A tryptophan sits on a loop of this target, a bacterial RelE/ParE family toxin from a type II toxin-antitoxin system. Around it lie leucines, prolines and many arginines, so the site is both greasy and positively charged. We follow a helical, 94-residue minibinder as swaps are tried on the current lead, meaning the best design so far. Every structure here is computed, so each effect on binding is a prediction and not a measurement.

The target: MRLQVLFEPEARDELRAARDWYEDAQPGLGEDLIVEVETTIERIVRWPELAPRLLVPERSRPVRRAPLRRFPFGLVYVVIEDTLWVLAVAHSRRRPYYWRDCLSP

The starting binder: NKYKKKLEKIVDEFFDKWDAVESEEDLEKFNEEDLKEFLKKLRKLVKKILDASDDDDDEDDKDIKELIEESKDNVDLGVEVAFYAIYVLLYKLQ

Predicted structure:
Amino acid sequence: MRLQVLFEPEARDELRAARDWYEDAQPGLGEDLIVEVETTIERIVRWPELAPRLLVPERSRPVRRAPLRRFPFGLVYVVIEDTLWVLAVAHSRRRPYYWRDCLSP
Amino acid sequence: NKYKKKLEKIVDEFFDKWDAVESEEDLEKFNEEDLKEFLKKLRKLVKKILDASDDDDDEDDKDIKELIEESKDNVDLGVEVAFYAIYVLLYKLQ
Repeated sequence: MRLQVLFEPEARDELRAARDWYEDAQPGLGEDLIVEVETTIERIVRWPELAPRLLVPERSRPVRRAPLRRFPFGLVYVVIEDTLWVLAVAHSRRRPYYWRDCLSP
Repeated sequence: NKYKKKLEKIVDEFFDKWDAVESEEDLEKFNEEDLKEFLKKLRKLVKKILDASDDDDDEDDKDIKELIEESKDNVDLGVEVAFYAIYVLLYKLQ
């Protein structure tokens, strides 16, 4: 059985922005990013526990980050029931857990 | 730069193991052994790179040192810190 994959709106916007930036830098590079995101999603759909967990102790479900091979990005995701939710497409040169500030009370 | 090539080799080795997971046994080995080996190799190389730096006041270098120390006992956090350090240092070594 295969997990359904959905992107949160912010993650979709982050991916679109990254794709457009790389495509402007070099034709075809934005498409290479999309292919790598799809490949990474295939890995984590098959092996949801492959990627390391992010430390978010207030959550009932583990949040994980899957790094991309060729691009300085990671997919932040959580599995809820039969759905893999991509929460963020996060740049690797950001200090770890920069997105946690949006979750703090 | 020789450090850049060494960093890239460590990243390639990580993803070769990542891509090689085909079974629950492979997943267990990756999580139990391969991640720890990756972290050991990376931390040793990062230490060498930072020791070779002649800028004691570099904020990125200080941040990396602090994060490595804070993450030394947590494999999941260690991997996050490792990729952060890798990409910060790769940018600097261009």

## An isoleucine at 76

Is D76I expected to increase the binder's affinity for the target? No, a decrease is expected. D76, in the binder's fourth helix, rests against target P52 and R53, forming a salt bridge with the arginine and a hydrogen bond to its backbone. Isoleucine touches target R53 and L54 but can make neither polar bond, which probably explains the loss.

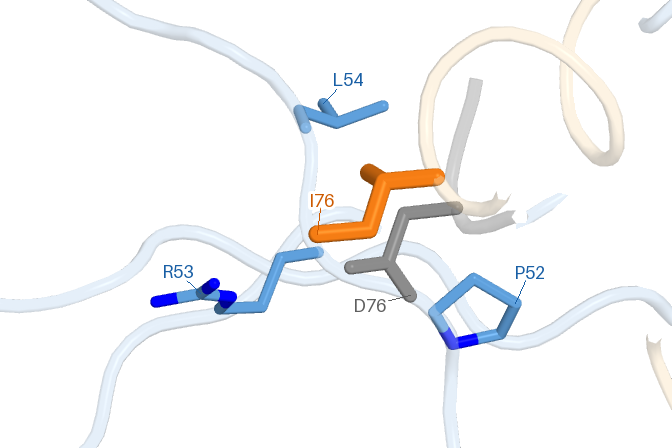
D76I beside target P52, R53 and L54, with the old side chain gray, the new one orange and target residues blue. In every panel, a dashed line is a polar contact in that particular model; the text goes by what most predictions agree on, which may be fewer bonds.

## A leucine at 70

Is binding preserved, improved or reduced following E70L? It is predicted to be preserved. The glutamate, in the binder's third helix, has no lasting contact with the target. Leucine reaches target L103, and binder E80 now meets target W99, but these additions seem to count for little. The starting design remains the current lead.

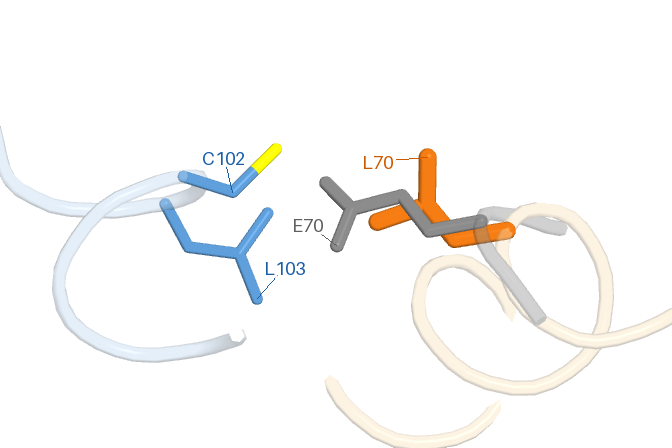
E70L near target C102 and L103.

## Positions 18 and 77

Would W18A+L77Q hurt how the binder sticks? Yes, it's predicted to hurt. W18, in the first helix, lies against target I44, L50, A51, A66 and P67, while alanine only grazes target R43 and L50. Glutamine at 77 adds a contact with target L55. Losing the big ring is the likely cause, though this variant cannot separate the two swaps.

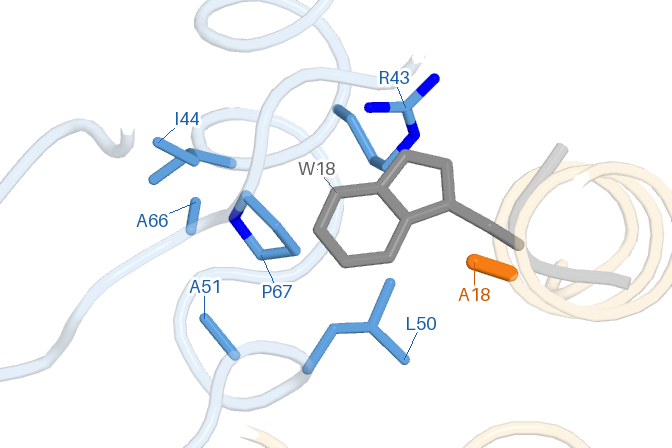
W18A among target R43, I44, L50, A51, A66 and P67.

## Positions 22 and 80

Should we expect higher affinity from E22R+E80Y? No, we should expect lower. Binder loop residue E22 forms a salt bridge with target R46, and arginine turns that attraction into a meeting of like charges. At 80, tyrosine improves on the glutamate's faint contacts, leaning on target R65, R95 and P96 and hydrogen bonding to the backbone of R94 and R95. The charge reversal may outweigh those gains, but neither swap is tried alone.

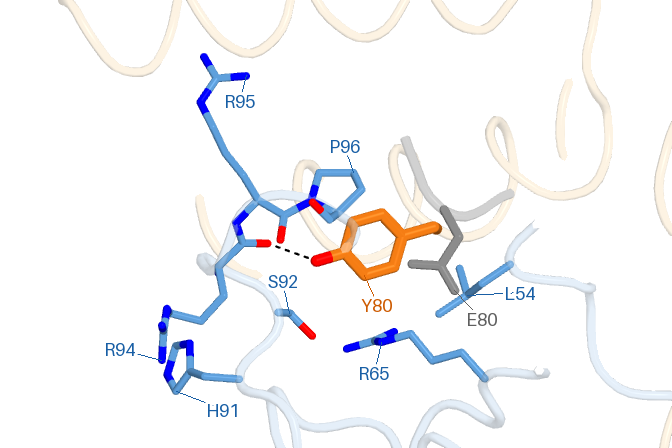
E80Y with target L54, R65 and R94 to P96.

## Positions 74 and 76

Does N74Y+D76L preserve, improve or reduce binding? It reduces predicted binding sharply. Binder loop residue N74 only brushes target L55, whereas D76 holds the polar bonds to target R53. The variant has no reliable placement on the target, so its contacts cannot be read. Losing the aspartate fits the D76I result, but the tyrosine may share the blame.

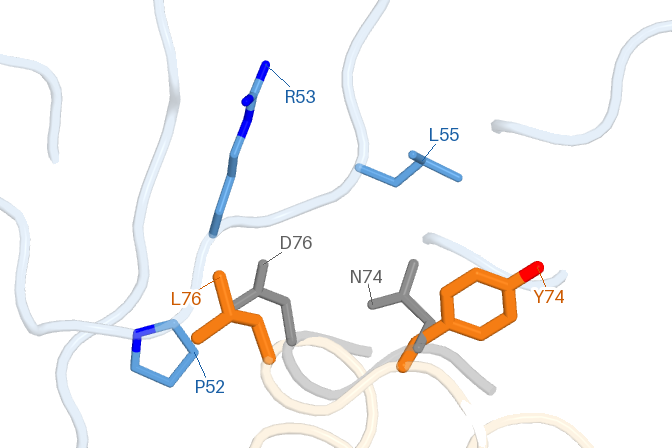
N74Y+D76L near target P52, R53 and L55.

## A tryptophan at 27

Would L27W weaken the binder's grip? Yes, it's predicted to. L27, in the second helix, sits against target L50. Tryptophan keeps that contact and adds target W47, but binder W18 loses target I44 and binder F14 loses target P67. The larger ring may be nudging the first helix aside.

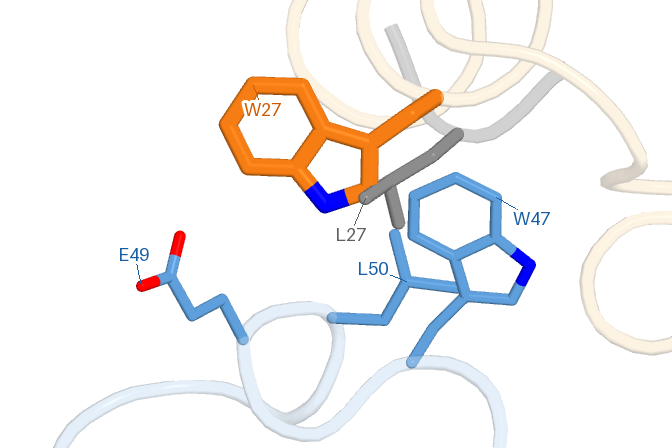
L27W beside target W47, E49 and L50.

## A tryptophan at 67

Is L67W expected to raise affinity? No, a drop is expected. Binder L67, in the third helix, lightly touches target R95 and P96, and tryptophan finds no steady partner at all. Binder D76 also loses its packing and backbone hydrogen bond with target R53, so the extra bulk may unsettle the neighboring helix.

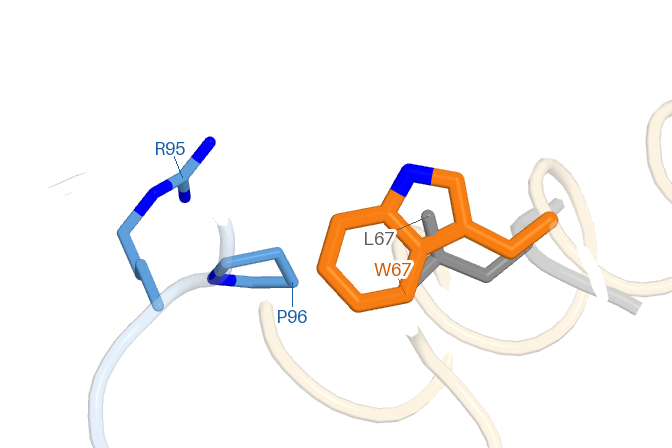
L67W near target R95 and P96.

## A glutamate at 83

Is binding kept, improved or reduced after F83E? It is predicted to be greatly reduced. F83, in the fourth helix, rests on target P67. Glutamate still touches the proline and gains a salt bridge with target R65, but the whole binder shifts, and its W18 and V21 lose backbone hydrogen bonds to target R43. A charge seems a poor substitute for a ring on this nonpolar patch, even with an arginine in reach.

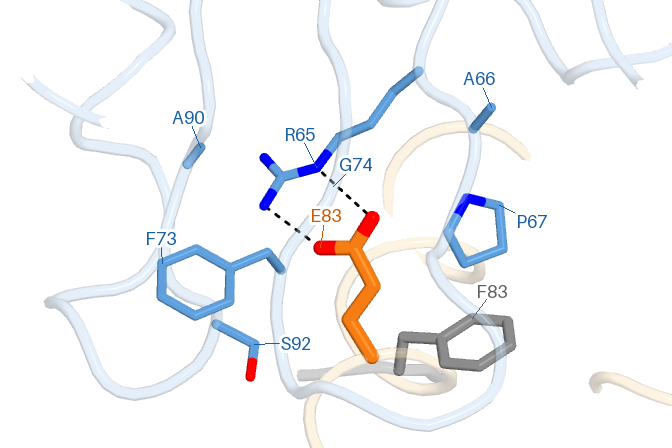
F83E with target R65, A66 and P67.

## An alanine at 27

Would L27A hurt binding? Yes, the prediction is that it would. Alanine hardly reaches target L50, which the leucine covers, and binder V21 loses its backbone hydrogen bond to target W47. With both a larger and a smaller side chain faring worse, leucine looks like the best fit of the three.

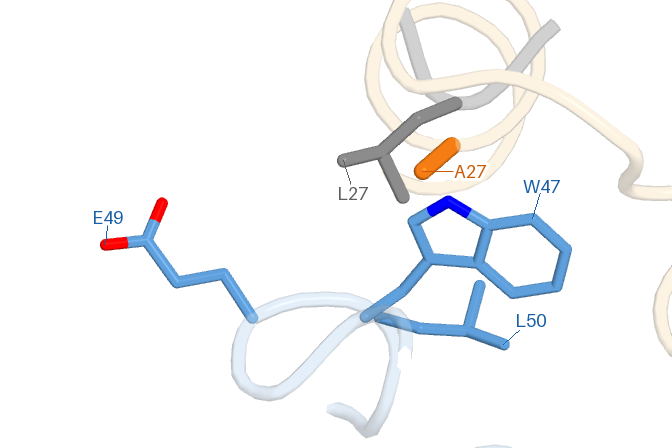
L27A beside target W47, E49 and L50.

## Positions 66 and 80

Is E66K+E80I expected to increase affinity? Yes, an increase is expected, and this variant becomes the current lead. Neither glutamate nor lysine at binder position 66 makes steady contact. At 80, a glutamate that only skims the target gives way to an isoleucine nestled against target P52, L54 and P96. That nonpolar match is the likeliest source of the gain, though the swaps are not tested apart.

The first helix also resettles. Binder D19 gains bonds to target R43 and R46, while binder W18 lets go of target I44.

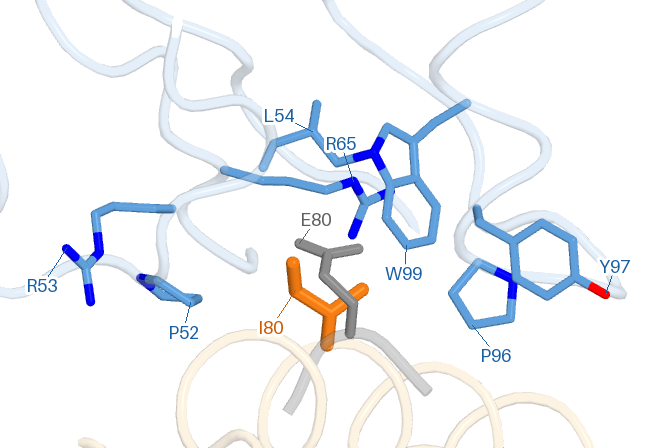
E80I with target P52, L54, R65 and P96.

## An alanine at 18

Is binding preserved, improved or reduced by W18A alone? Reduced, in the prediction. In the current lead, W18 covers target R43, L50 and A51. Alanine keeps only glancing contact, and binder V21 slips off target L50 too. This time the swap is isolated, so the loss can be pinned on removing the tryptophan.

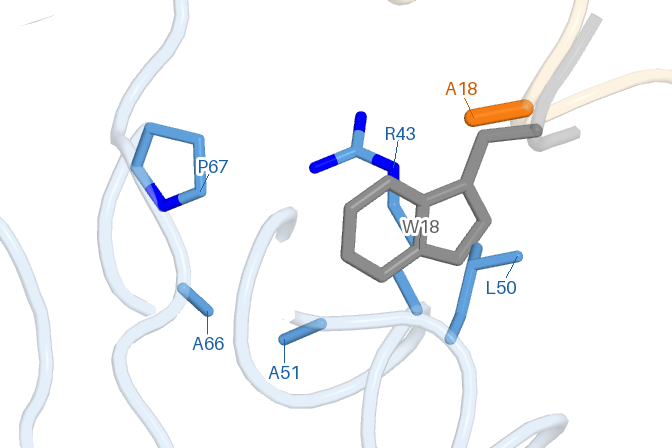
W18A facing target R43, L50, A51, A66 and P67.

## A glutamine at 87

Would Y87Q hurt how the binder sticks? No, likely no real effect is predicted. Y87, in the fourth helix, touches target F71, P72 and S92 and hydrogen bonds to the backbone of target L68. Glutamine keeps only P72 and S92, which suggests the other two contacts are dispensable. The current lead keeps its tyrosine.

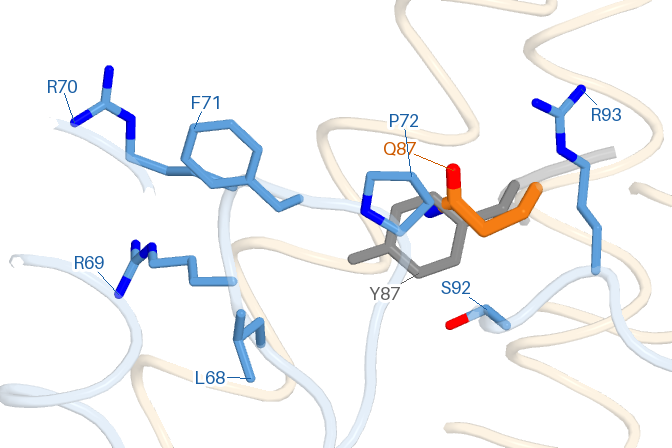
Y87Q with target L68, F71, P72 and S92.

## A phenylalanine at 19

Is D19F expected to strengthen binding? No, a large decrease is expected. D19, in the first helix, forms salt bridges with target R43 and R69, plus a backbone hydrogen bond to target R46. The variant finds no dependable position on the target. Presumably a bulky, uncharged ring cannot stand in for an acid between arginines.

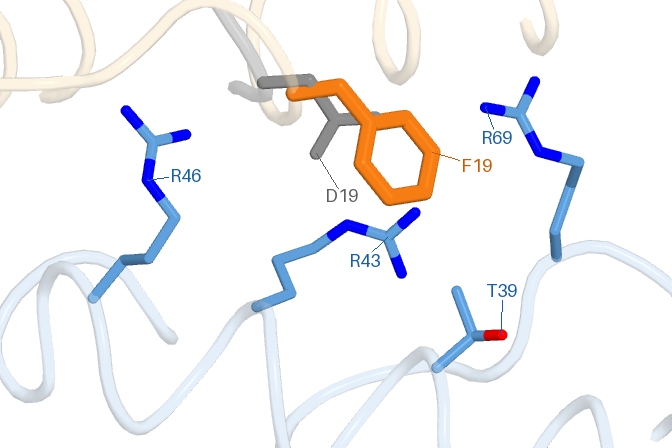
D19F laid onto the earlier design's pose, with target R43, R46 and R69.

## A leucine at 83

Does F83L preserve, improve or reduce binding? It is predicted to reduce it, though less drastically than F83E did on the starting design. Leucine still meets target P67, but binder L67 and Y84 both lose target P96. Being nonpolar is apparently not enough here, and the broad, flat ring may help seat the surrounding helices.

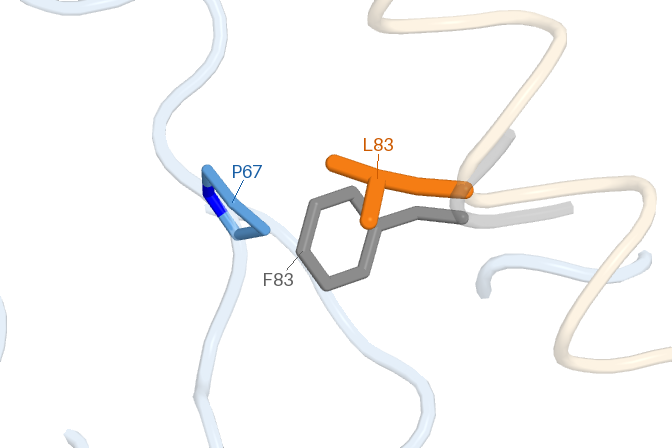
F83L against target P67.

## Positions 15 and 76

Would F15G+D76E hurt binding? Yes, it's predicted to hurt badly. F15, in the first helix, spreads over target R43, P67, L68 and R69. Glycine removes that side chain and tends to loosen helices, while glutamate at 76 keeps the charge that faces target R53 but lengthens its reach. No trustworthy pose emerges. F15G is the more drastic swap, but either could contribute.

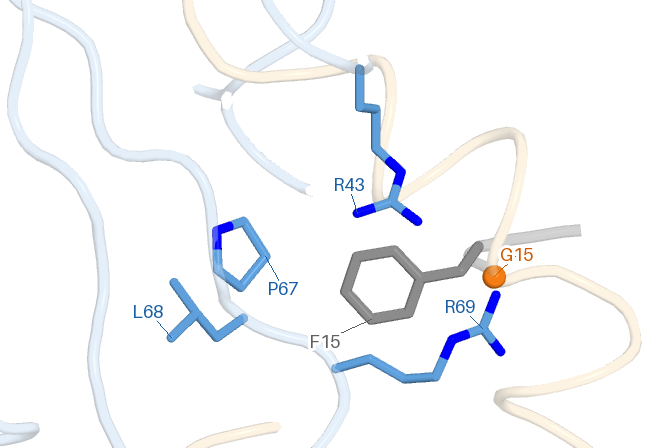
F15G laid onto the earlier design's pose, with target R43, P67, L68 and R69.

## An arginine at 31

Is N31R expected to increase affinity? Yes, an increase is expected, and the swap joins the current lead. The asparagine, in the second helix, just skims target L50. Arginine lands near the like charge of target R64, and binder D16 and D19 lose their salt bridges to target R69. Binder I80 does pick up target R65, but these contacts do not explain the gain.

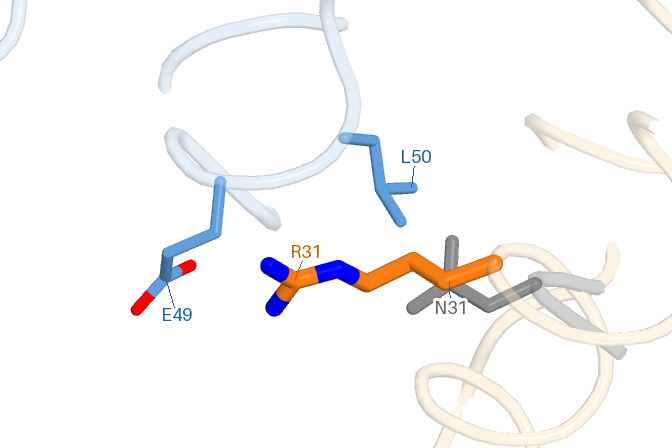
N31R near target E49 and L50.

## An isoleucine at 77

Is binding preserved, improved or reduced following L77I? It is predicted to be preserved. The leucine, in the fourth helix, has no steady target partner, and isoleucine only brushes target R53 and L54. Salt bridges return from binder D19 to target R69 and from binder D76 to target R53, without a clear benefit. The current lead keeps L77.

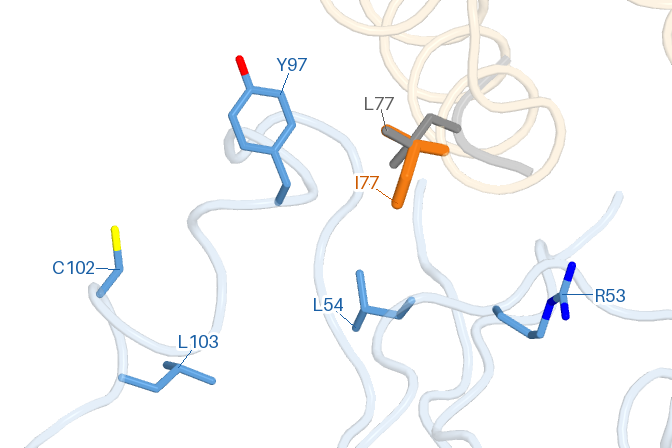
L77I near target R53 and L54.

## A lysine at 11

Would V11K hurt how the binder sticks? No, it's actually predicted to help, and the swap is kept. Valine, in the first helix, hardly reaches target R69, while the longer lysine hydrogen bonds to its backbone. Binder D16 regains its salt bridge to that arginine and binder W18 returns to target I44, although binder F15 and D19 lose target R43. The new backbone bond plausibly helps anchor the helix despite the nearby positive charge.

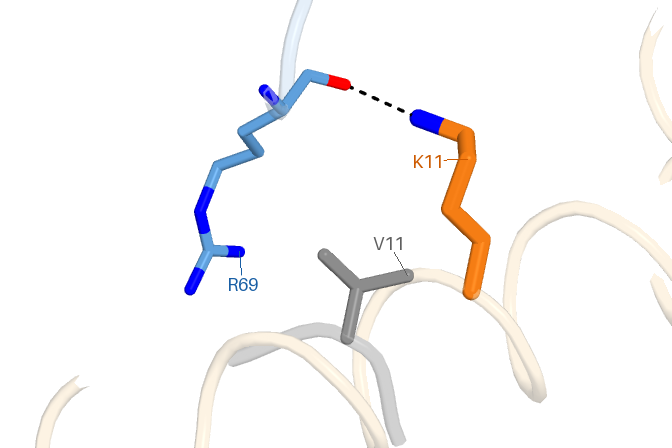
V11K beside target R69.

## What this target wants

The best design carries V11K+N31R+E66K+E80I and is predicted to bind far better than the start.

Its sequence: NKYKKKLEKIKDEFFDKWDAVESEEDLEKFREEDLKEFLKKLRKLVKKILDASDDDDDEDDKDIKKLIEESKDNVDLGVIVAFYAIYVLLYKLQ

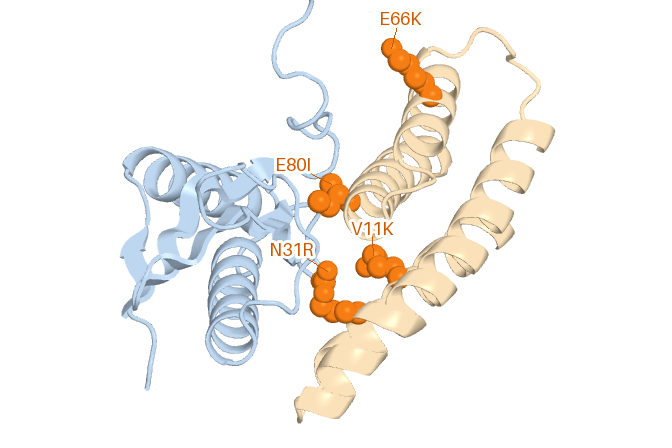
The final complex, with the target pale blue, the binder pale orange and side chains that differ from the start as orange spheres.

The predictions favor large nonpolar side chains over the target's greasy patches. Binder F14, F15, W18 and F83 gather around target P67, with direct evidence for keeping the rings at 18 and 83. Binder V21, L27 and F30 cover target L50, and I80 sits against target P52, L54 and P96. Binder Y84 lies along target R93 to P96, though it is never varied, and position 87 tolerates glutamine.

They also favor acids facing the arginines: binder D12, D16 and D19 at target R69, E22 at R46, D63 at R95 and D76 at R53. Single swaps support only D19 and D76. Long basic side chains suit binder positions 11 and 31, perhaps because they reach backbone oxygens. In the final, confidently modeled interface, K11 bonds to the backbone of target R69, and R31 to that of target E49 and A51.

The models argue against making binder 19 or 76 hydrophobic, shrinking 18, 27 or 83, putting an acid at 83, or placing tryptophan at 27 or 67. An added contact often brings no predicted gain, so judge each swap by what happens across the whole interface.